A nanobody against a stress-response A/B barrel protein

The target is a stress-response A/B barrel domain-containing protein from the Terrabacteria group, and the sequence used may be just one domain of it.

Target: MLRHVVMFGWKPEVPAEKVREIEDAFRALPARIPQVAAFEWGTDVSVQGFSRGFTHCFVVSFASEADRDGYQAHPDHQAFIALSRPNVAQLLTFDYFTTT

Starting nanobody: QVQLVESGGGLVQAGGSLRLSCAASGLISSIVGTGWFRQAPGKEREFVAAIDLDGRIEYADSVKGRFTISRDNSKNTQYLQMNSLKPEDTAVYYCAAKTVSRGPRGYYEYYWGQGTQVTVSS

A model of the two together, with the target as the first chain:
């Protein structure tokens, strides 16, 4: 499995309603984009204070790099980027292969 | 959880046809889409075709116009009609069902069949 980890920190002016809209849009992608092999997400509940302004983490999994590339090119993903990107103050992505 | 059983694989001459079937059982209400992936020797598993709950269909570019996915919801079965087969279509074909757990955040994952071998001879 290829894990594509995406973390967001939002601009301070972004209202909670807009954040919920973006959450809902991301959650809709797995059912519409067949290359997505697994999907989970959550918001930060860490207690040590090292989150660095990131509040959201999404883990999108793929069977292959080709399927990840197909996901990134998918029109529904492009629409999601157009919705989310103007509201993001910080973005982290991290891709790795699982050993299992 | 969901169990998937493929059938219909085999050996066929180039230009021939095969129809794969995949029967699903278990927690059917959790399925939000079904499809087919394939894995050729020495390659990663790759997307072939899928159909979601709304009937929206997608194909990999390499199979468009040759393969047709369909489903029969009364039998919890999906099909892949493979026409104009080429030697490069030789692979193990996996049925896949994407499920969602109903928690407040939703968790999606594919369940996979054990695979069926398709061999296309030149």

The site runs from a target helix carrying R27, A31 and R32, through the loop around P34, into the strand from A37 to G42, with A63 to D67 and H74 alongside. The nanobody's CDR3 lies along the strand and helix, while CDR2 and the framework meet the P34 loop and its surroundings. Numbering is sequential along each chain, not by an antibody scheme.

Nothing here is measured: the structures and every effect on binding come from computational prediction. Each variant mutates the nanobody and is compared with the working design, the best so far, which is initially the starting sequence.

1. R56K/R105G is a much poorer predicted binder. In the working design, CDR2's R56 forms a salt bridge with target D76, while CDR3's R105 packs against target W41 and G42 and hydrogen-bonds to R27, W41 and T43. Lysine keeps the charge with less reach, and glycine has no side chain to pack. The variant has no reliable placement on the target, so the two effects cannot be separated.

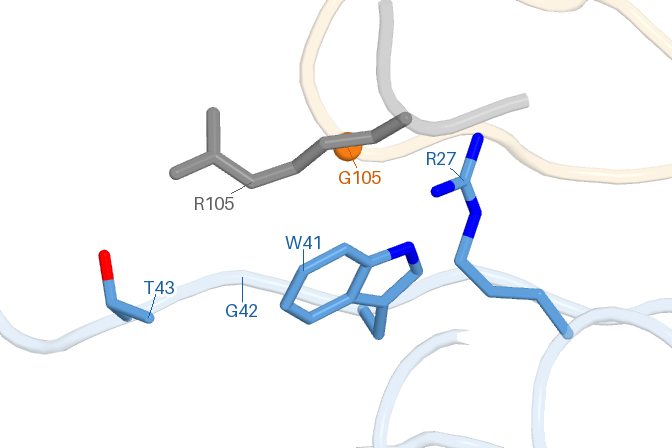
R105G, with the variant overlaid on the earlier pose, shows the old side chain in gray, the new residue in orange and target R27, W41, G42 and T43 in blue. Here and below, any dashes link polar atoms that lie close in one sampled model; only those that persist from model to model count as bonds in the text.

2. K98L/P104S, both in CDR3, comes out far behind in the prediction. K98 hydrogen-bonds to the backbone of target P30, I33 and V36, where the helix ends and exposed carbonyls should welcome an ammonium group. Leucine merely rests against target A31. S104 loses proline's backbone bond to target R27, and the nanobody's R45 and R105 lose backbone bonds too. New contacts from its Y108 and Y110 do not compensate.

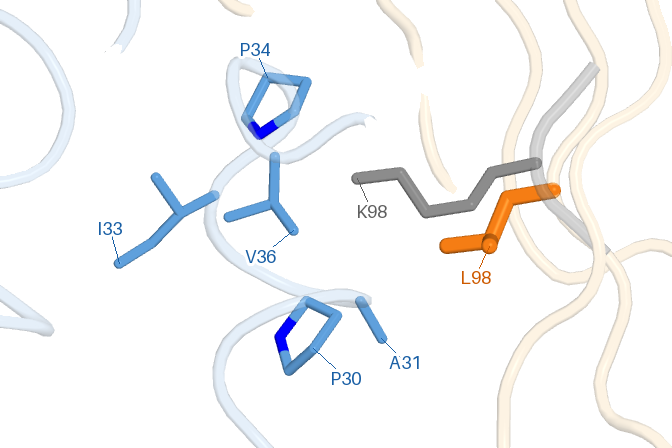
K98L is shown with target P30, A31, I33, P34 and V36.

3. With A50V/Y110R, predicted binding falls far behind. A50 in CDR2 sits against target P34. Y110 in CDR3 hydrogen-bonds to that proline's backbone, packs on target A37 and pairs with it backbone to backbone. Valine may crowd the proline, and arginine puts a flexible, charged chain where a ring lay, but no dependable pose emerges to test either idea.

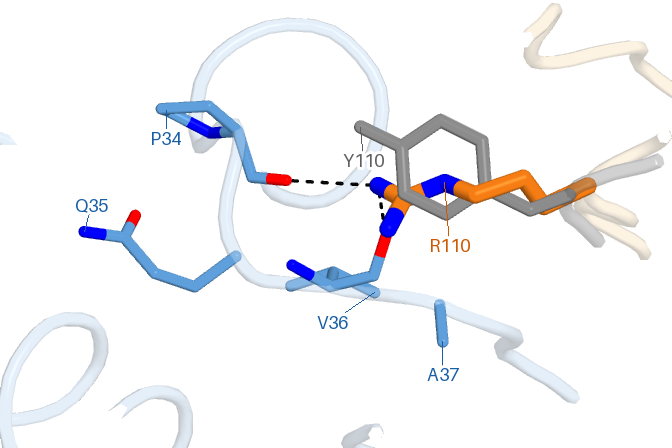
Y110R is shown beside target P34, Q35, V36 and A37.

4. R105G/Y107D/Y108V/Y110K also makes a far poorer predicted binder, whose position on the target is uncertain. Besides changing R105 and Y110, it removes CDR3's other rings at the interface: Y107, against target F39 and E40, and Y108, which covers target P30, A31 and F39 and pairs with the F39 backbone. Losing so much packing is a plausible cause, and D107 may also repel target E40.

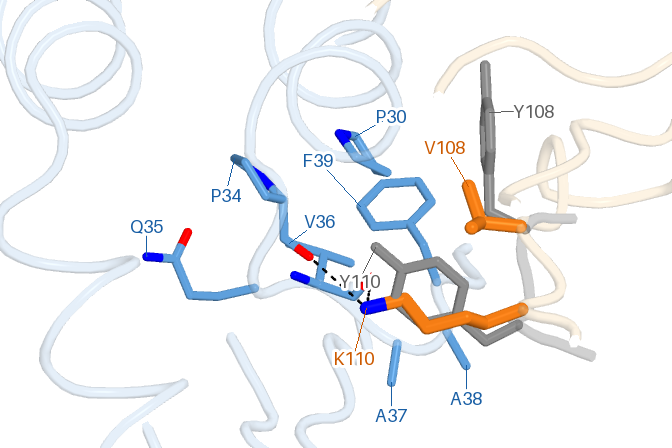
Y108V and Y110K are shown along target P30 and P34 to F39.

5. R56L/G106W trails the working design by a wide margin in the prediction. Leucine cannot keep the salt bridge to target D76. G106 in CDR3 only grazes target F39 and W41, and tryptophan may be too bulky there or may disfavor a loop shape that glycine allows. The complex is too uncertain to tell.

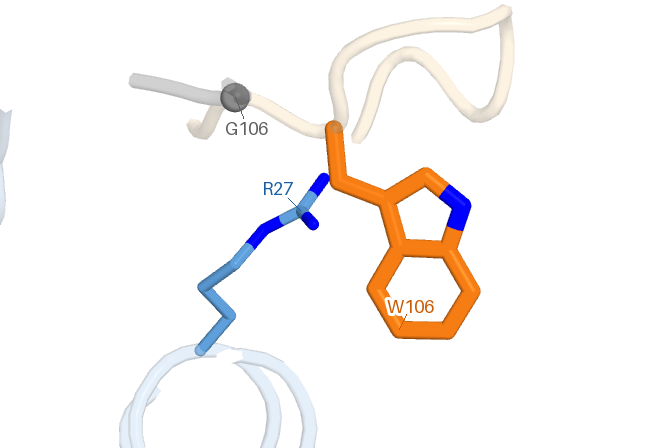
G106W is shown next to target R27.

6. R56K/I57T, a pair in CDR2, is a much poorer predicted binder. Position 57 makes no lasting target contact with either side chain. K56 only brushes target R32 and D76, and the salt bridge to D76 is gone. That loss is the visible explanation, and it suggests that charge alone cannot replace arginine's reach and geometry.

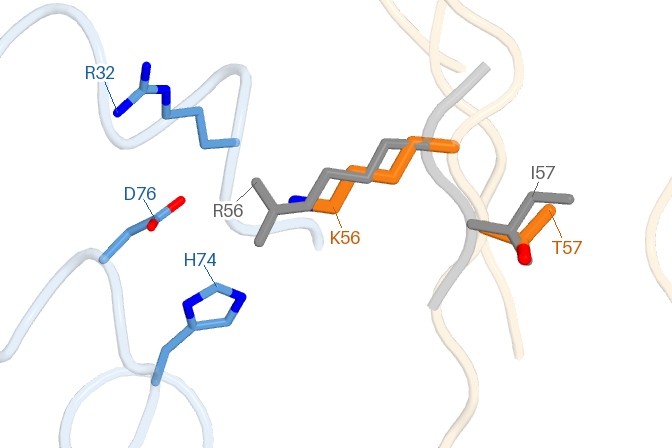
R56K and I57T are shown with target R32, H74 and D76.

7. A50Y/Y110L comes out behind in the prediction. Y50 still packs on target P34 and adds a hydrogen bond to the A31 backbone, so a larger residue can be accommodated. L110 keeps the packing and backbone pairing with target A37 but lacks a hydroxyl to bond to the P34 backbone. Framework F47 also loses its backbone bond to target D67. The losses apparently outweigh the gain.

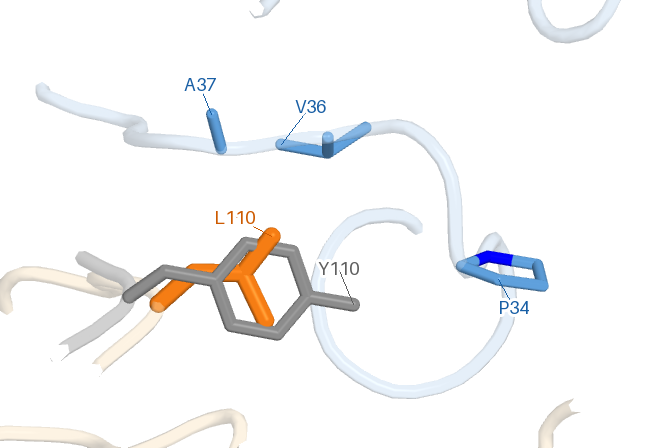
Y110L is shown with target P34, V36 and A37.

8. For P104D/Y108K, the prediction is of a far poorer binder, with no convincing docked arrangement. Both mutations put charge into CDR3. Aspartate removes the constraint of a proline whose backbone bonds to target R27. Lysine replaces the ring lying over target P30, A31 and F39, a nonpolar patch that probably suits a charged side chain badly.

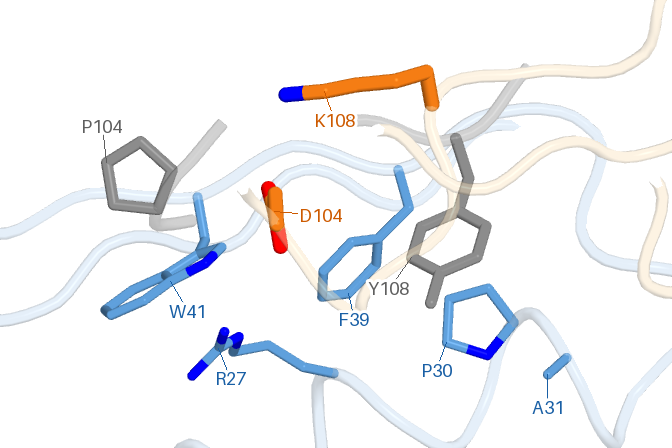
Y108K and P104D are shown among target R27, P30, A31, F39 and W41.

9. D52F/D54N/R56L/Y108L lands far behind in the prediction. In CDR2, D52 only skims target A31 and D54 has no regular contact, whereas R56 supplies the bridge to target D76. L108 stays hydrophobic but lacks tyrosine's flat face. No trustworthy pose results; positions 56 and 108 had the most to lose, although a distorted CDR2 is also possible.

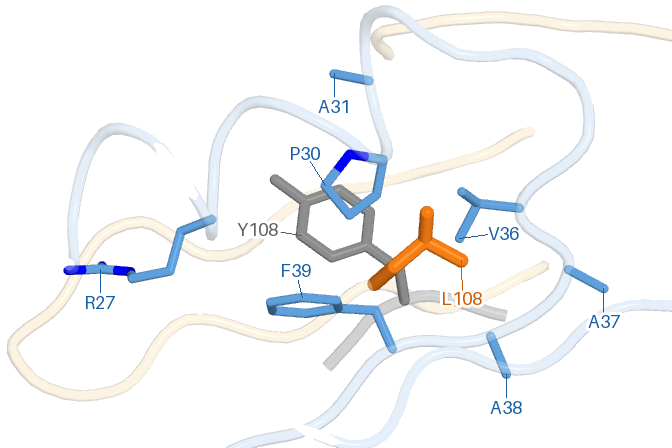
Y108L is shown with target R27, P30, A31 and V36 to F39.

10. R105S/G106T is a better predicted binder and becomes the working design. S105 gives up most of arginine's contacts but hydrogen-bonds to the target W41 backbone. T106 packs against target R27 and hydrogen-bonds to it. The nanobody's P104 loses its bond to R27, while Y108 gains one to that residue's backbone. Arginine is thus dispensable at 105, and small polar residues seem to fit this part of CDR3 well, perhaps helped by having one less positive charge near target R27.

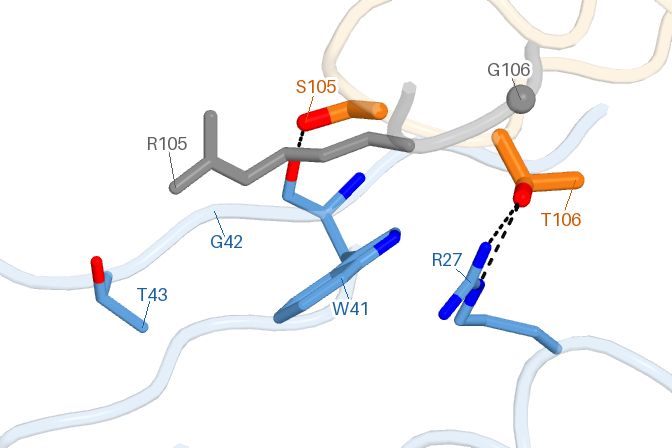
R105S and G106T are shown with target R27, W41, G42 and T43.

11. E58Q/T99G comes out ahead in the prediction, and both mutations are carried forward. In CDR2, Q58 keeps glutamate's packing on target P34 and its hydrogen bond to H74, and adds a bond to the backbone of target R32. An amide can donate to a carbonyl, which a carboxylate cannot, and that may explain the gain. CDR3 position 99 stays off the target, though glycine could help indirectly through loop shape.

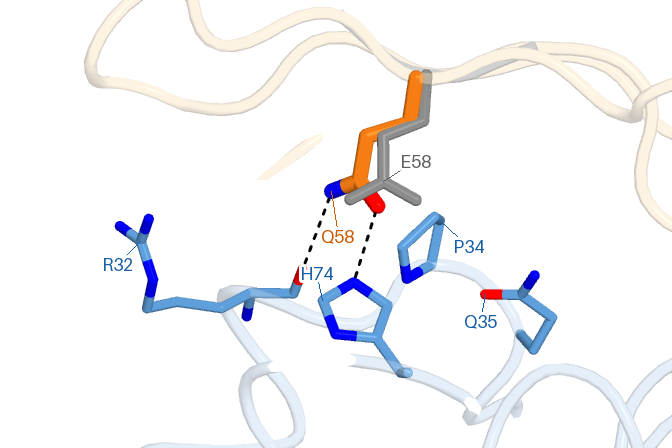
E58Q is shown with target R32, P34, Q35 and H74.

12. D54V/K98I/Y107T/Y108F is a far poorer predicted binder and cannot be placed with confidence. D54 has no steady contact to lose, but isoleucine cannot make K98's bonds to the target backbone. T107 removes the ring that packs on target E40. F108 keeps its ring but lacks the hydroxyl that presumably bonds to the target R27 backbone. Even this conservative change cannot be judged separately.

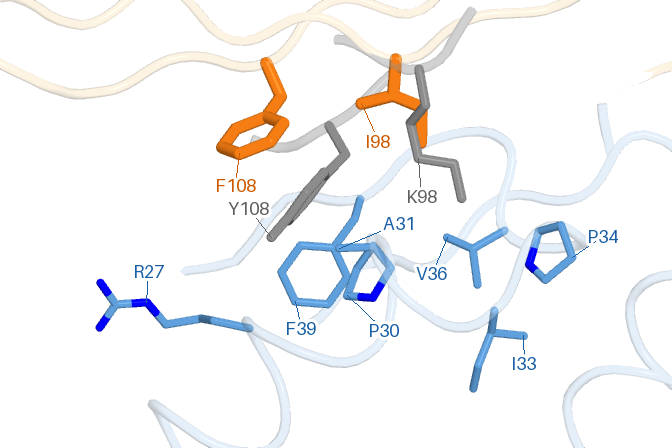
Y108F and K98I, overlaid on the earlier pose, are shown with target R27, P30, A31, I33, P34, V36 and F39.

13. The prediction puts P104V/Y110R far behind, again without a credible pose. By now P104 only grazes target W41, so any cost of valine probably lies in CDR3's shape. R110 replaces the tyrosine that spans target P34 and A37. Arginine here has now accompanied a large drop with two different partners, which points to it without isolating it.

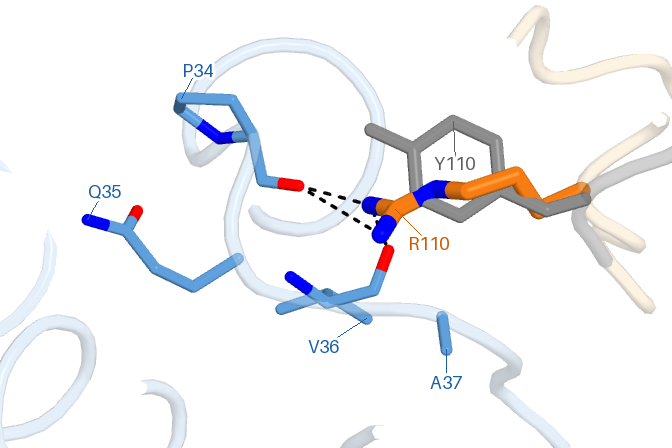
Y110R is shown against the target segment from P34 to A37.

14. R56Y/T106R gives a much poorer predicted binder. Y56 loses the bridge to target D76 and finds no stable contact in its place. R106 swaps threonine's packing and hydrogen bond for a positive charge close to target R27. The nanobody's S105 and Y108 lose their bonds to the target W41 and R27 backbones, and CDR1's V32 leaves target A31, as though repulsion were loosening the interface.

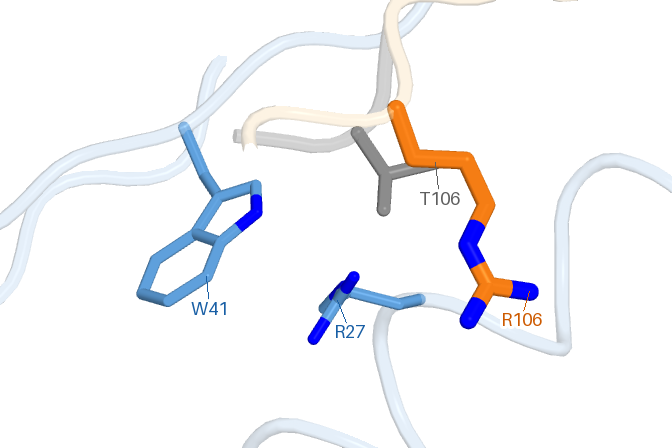
T106R is shown with target R27 and W41.

15. I28T/I57T/S105N/E109A moves ahead in the prediction and becomes the working design. N105 keeps the hydrogen bond to the target W41 backbone and adds packing against that residue, although T106 loses its hydrogen bond to target R27. Positions 28 in CDR1 and 57 in CDR2 remain off the target, and CDR3 position 109 still only skims target A37 and A38. N105 offers the visible gain, but the credit cannot be divided. That I57T is tolerated here strengthens the case against R56K in variant 6.

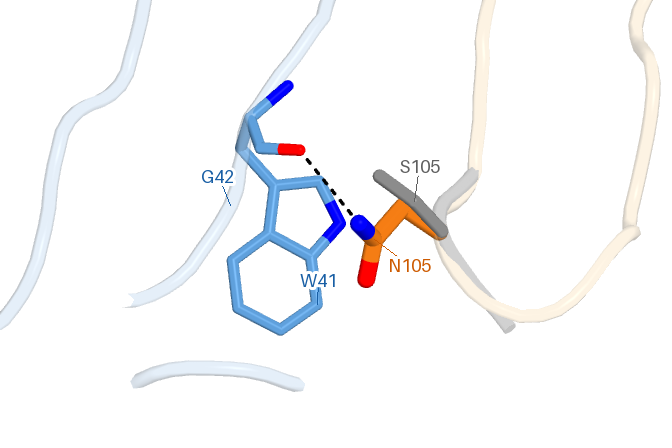
S105N is shown with target W41 and G42.

16. Q58M/K98E falls far behind in the prediction, with no well-defined complex. Methionine might still pack on target P34, but it cannot reproduce glutamine's hydrogen bonds to target R32 and H74. E98 would present a negative charge to the backbone carbonyls of target P30, I33 and V36, probably turning an attraction into a repulsion.

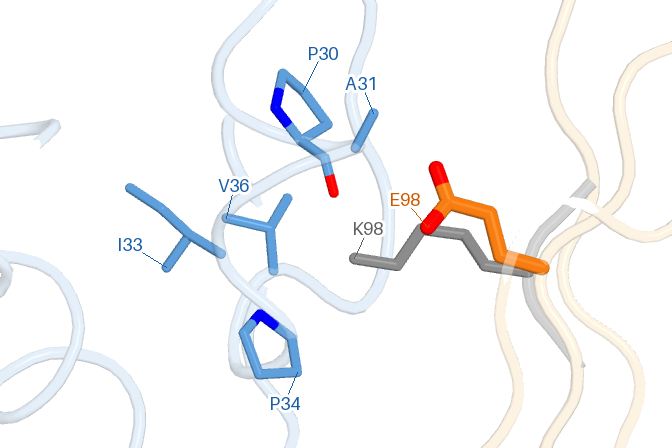
K98E, overlaid on the earlier pose, is shown with target P30, A31, I33, P34 and V36.

17. V32L/K98D/Y107N/Y110D is a far poorer predicted binder whose pose is unresolved. L32 enlarges the CDR1 residue resting on target A31, and N107 replaces a tyrosine that now only brushes target F39 and E40. The aspartates are the likelier trouble, since each puts an acid where a hydrogen-bond donor met the target backbone, and D110 also removes the ring against target A37.

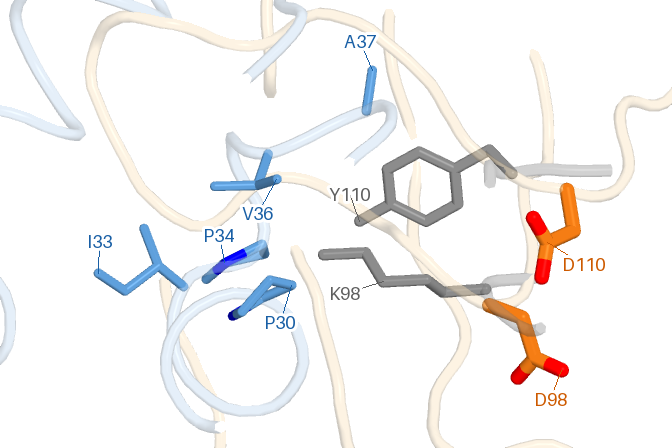
K98D and Y110D, overlaid on the earlier pose, are shown with target P30, I33, P34, V36 and A37.

18. K98L/T106G comes out far behind in the prediction and has no reliable binding mode. Glycine removes T106's packing on target R27, and leucine again removes the bonds to the backbone of target P30, I33 and V36. The starting design docks with glycine at 106, so losing the lysine is the more probable cause.

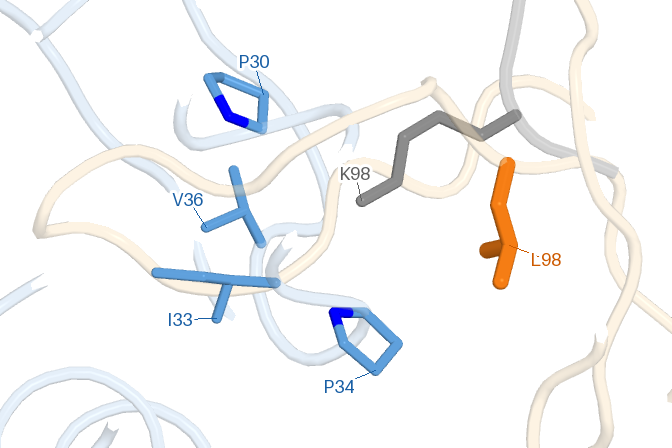
K98L, overlaid on the earlier pose, is shown with target P30, I33, P34 and V36.

The best design overall is variant 15, which differs from the start by I28T/I57T/E58Q/T99G/R105N/G106T/E109A. It is a far better predicted binder than the starting nanobody, and its interface is modelled with confidence.

Final nanobody: QVQLVESGGGLVQAGGSLRLSCAASGLTSSIVGTGWFRQAPGKEREFVAAIDLDGRTQYADSVKGRFTISRDNSKNTQYLQMNSLKPEDTAVYYCAAKGVSRGPNTYYAYYWGQGTQVTVSS

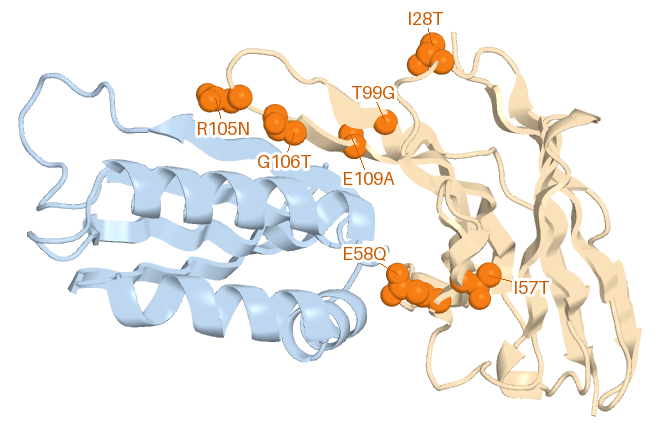
The final complex shows the target in pale blue, the nanobody in pale orange and the side chains that differ from the start as orange spheres.

What the predictions favor against this target is a binder that satisfies its exposed backbone and packs around those bonds. In CDR3, that means lysine at 98 for the backbone of target P30, I33 and V36, tyrosine at 108 to cover target P30, A31 and F39 and reach the R27 backbone, and tyrosine at 110 for target P34 and A37. Both tyrosines also pair with the target strand through their own backbones. Modest, neutral polar residues suit 105 and 106, with asparagine against target W41 and threonine against R27.

In CDR2, the predictions favor glutamine at 58, linking target R32, P34 and H74, and alanine at 50 against P34. Arginine at 56 is best kept, since every variant replacing it falls far behind, although its bridge to target D76 is not among the final design's main contacts. CDR1's V32 rests on target A31, and the unmutated framework residues F37, E44, R45 and F47 complete the interface around target P34, Q35, A63 to E65 and D67.

The changes to avoid are hydrophobic or acidic residues at 98, charged or aliphatic replacements for Y108 and Y110, and a bulky or positive side chain at 106 beside target R27. Because every variant combines mutations, these preferences are inferences, firmest where the same position recurs with different partners.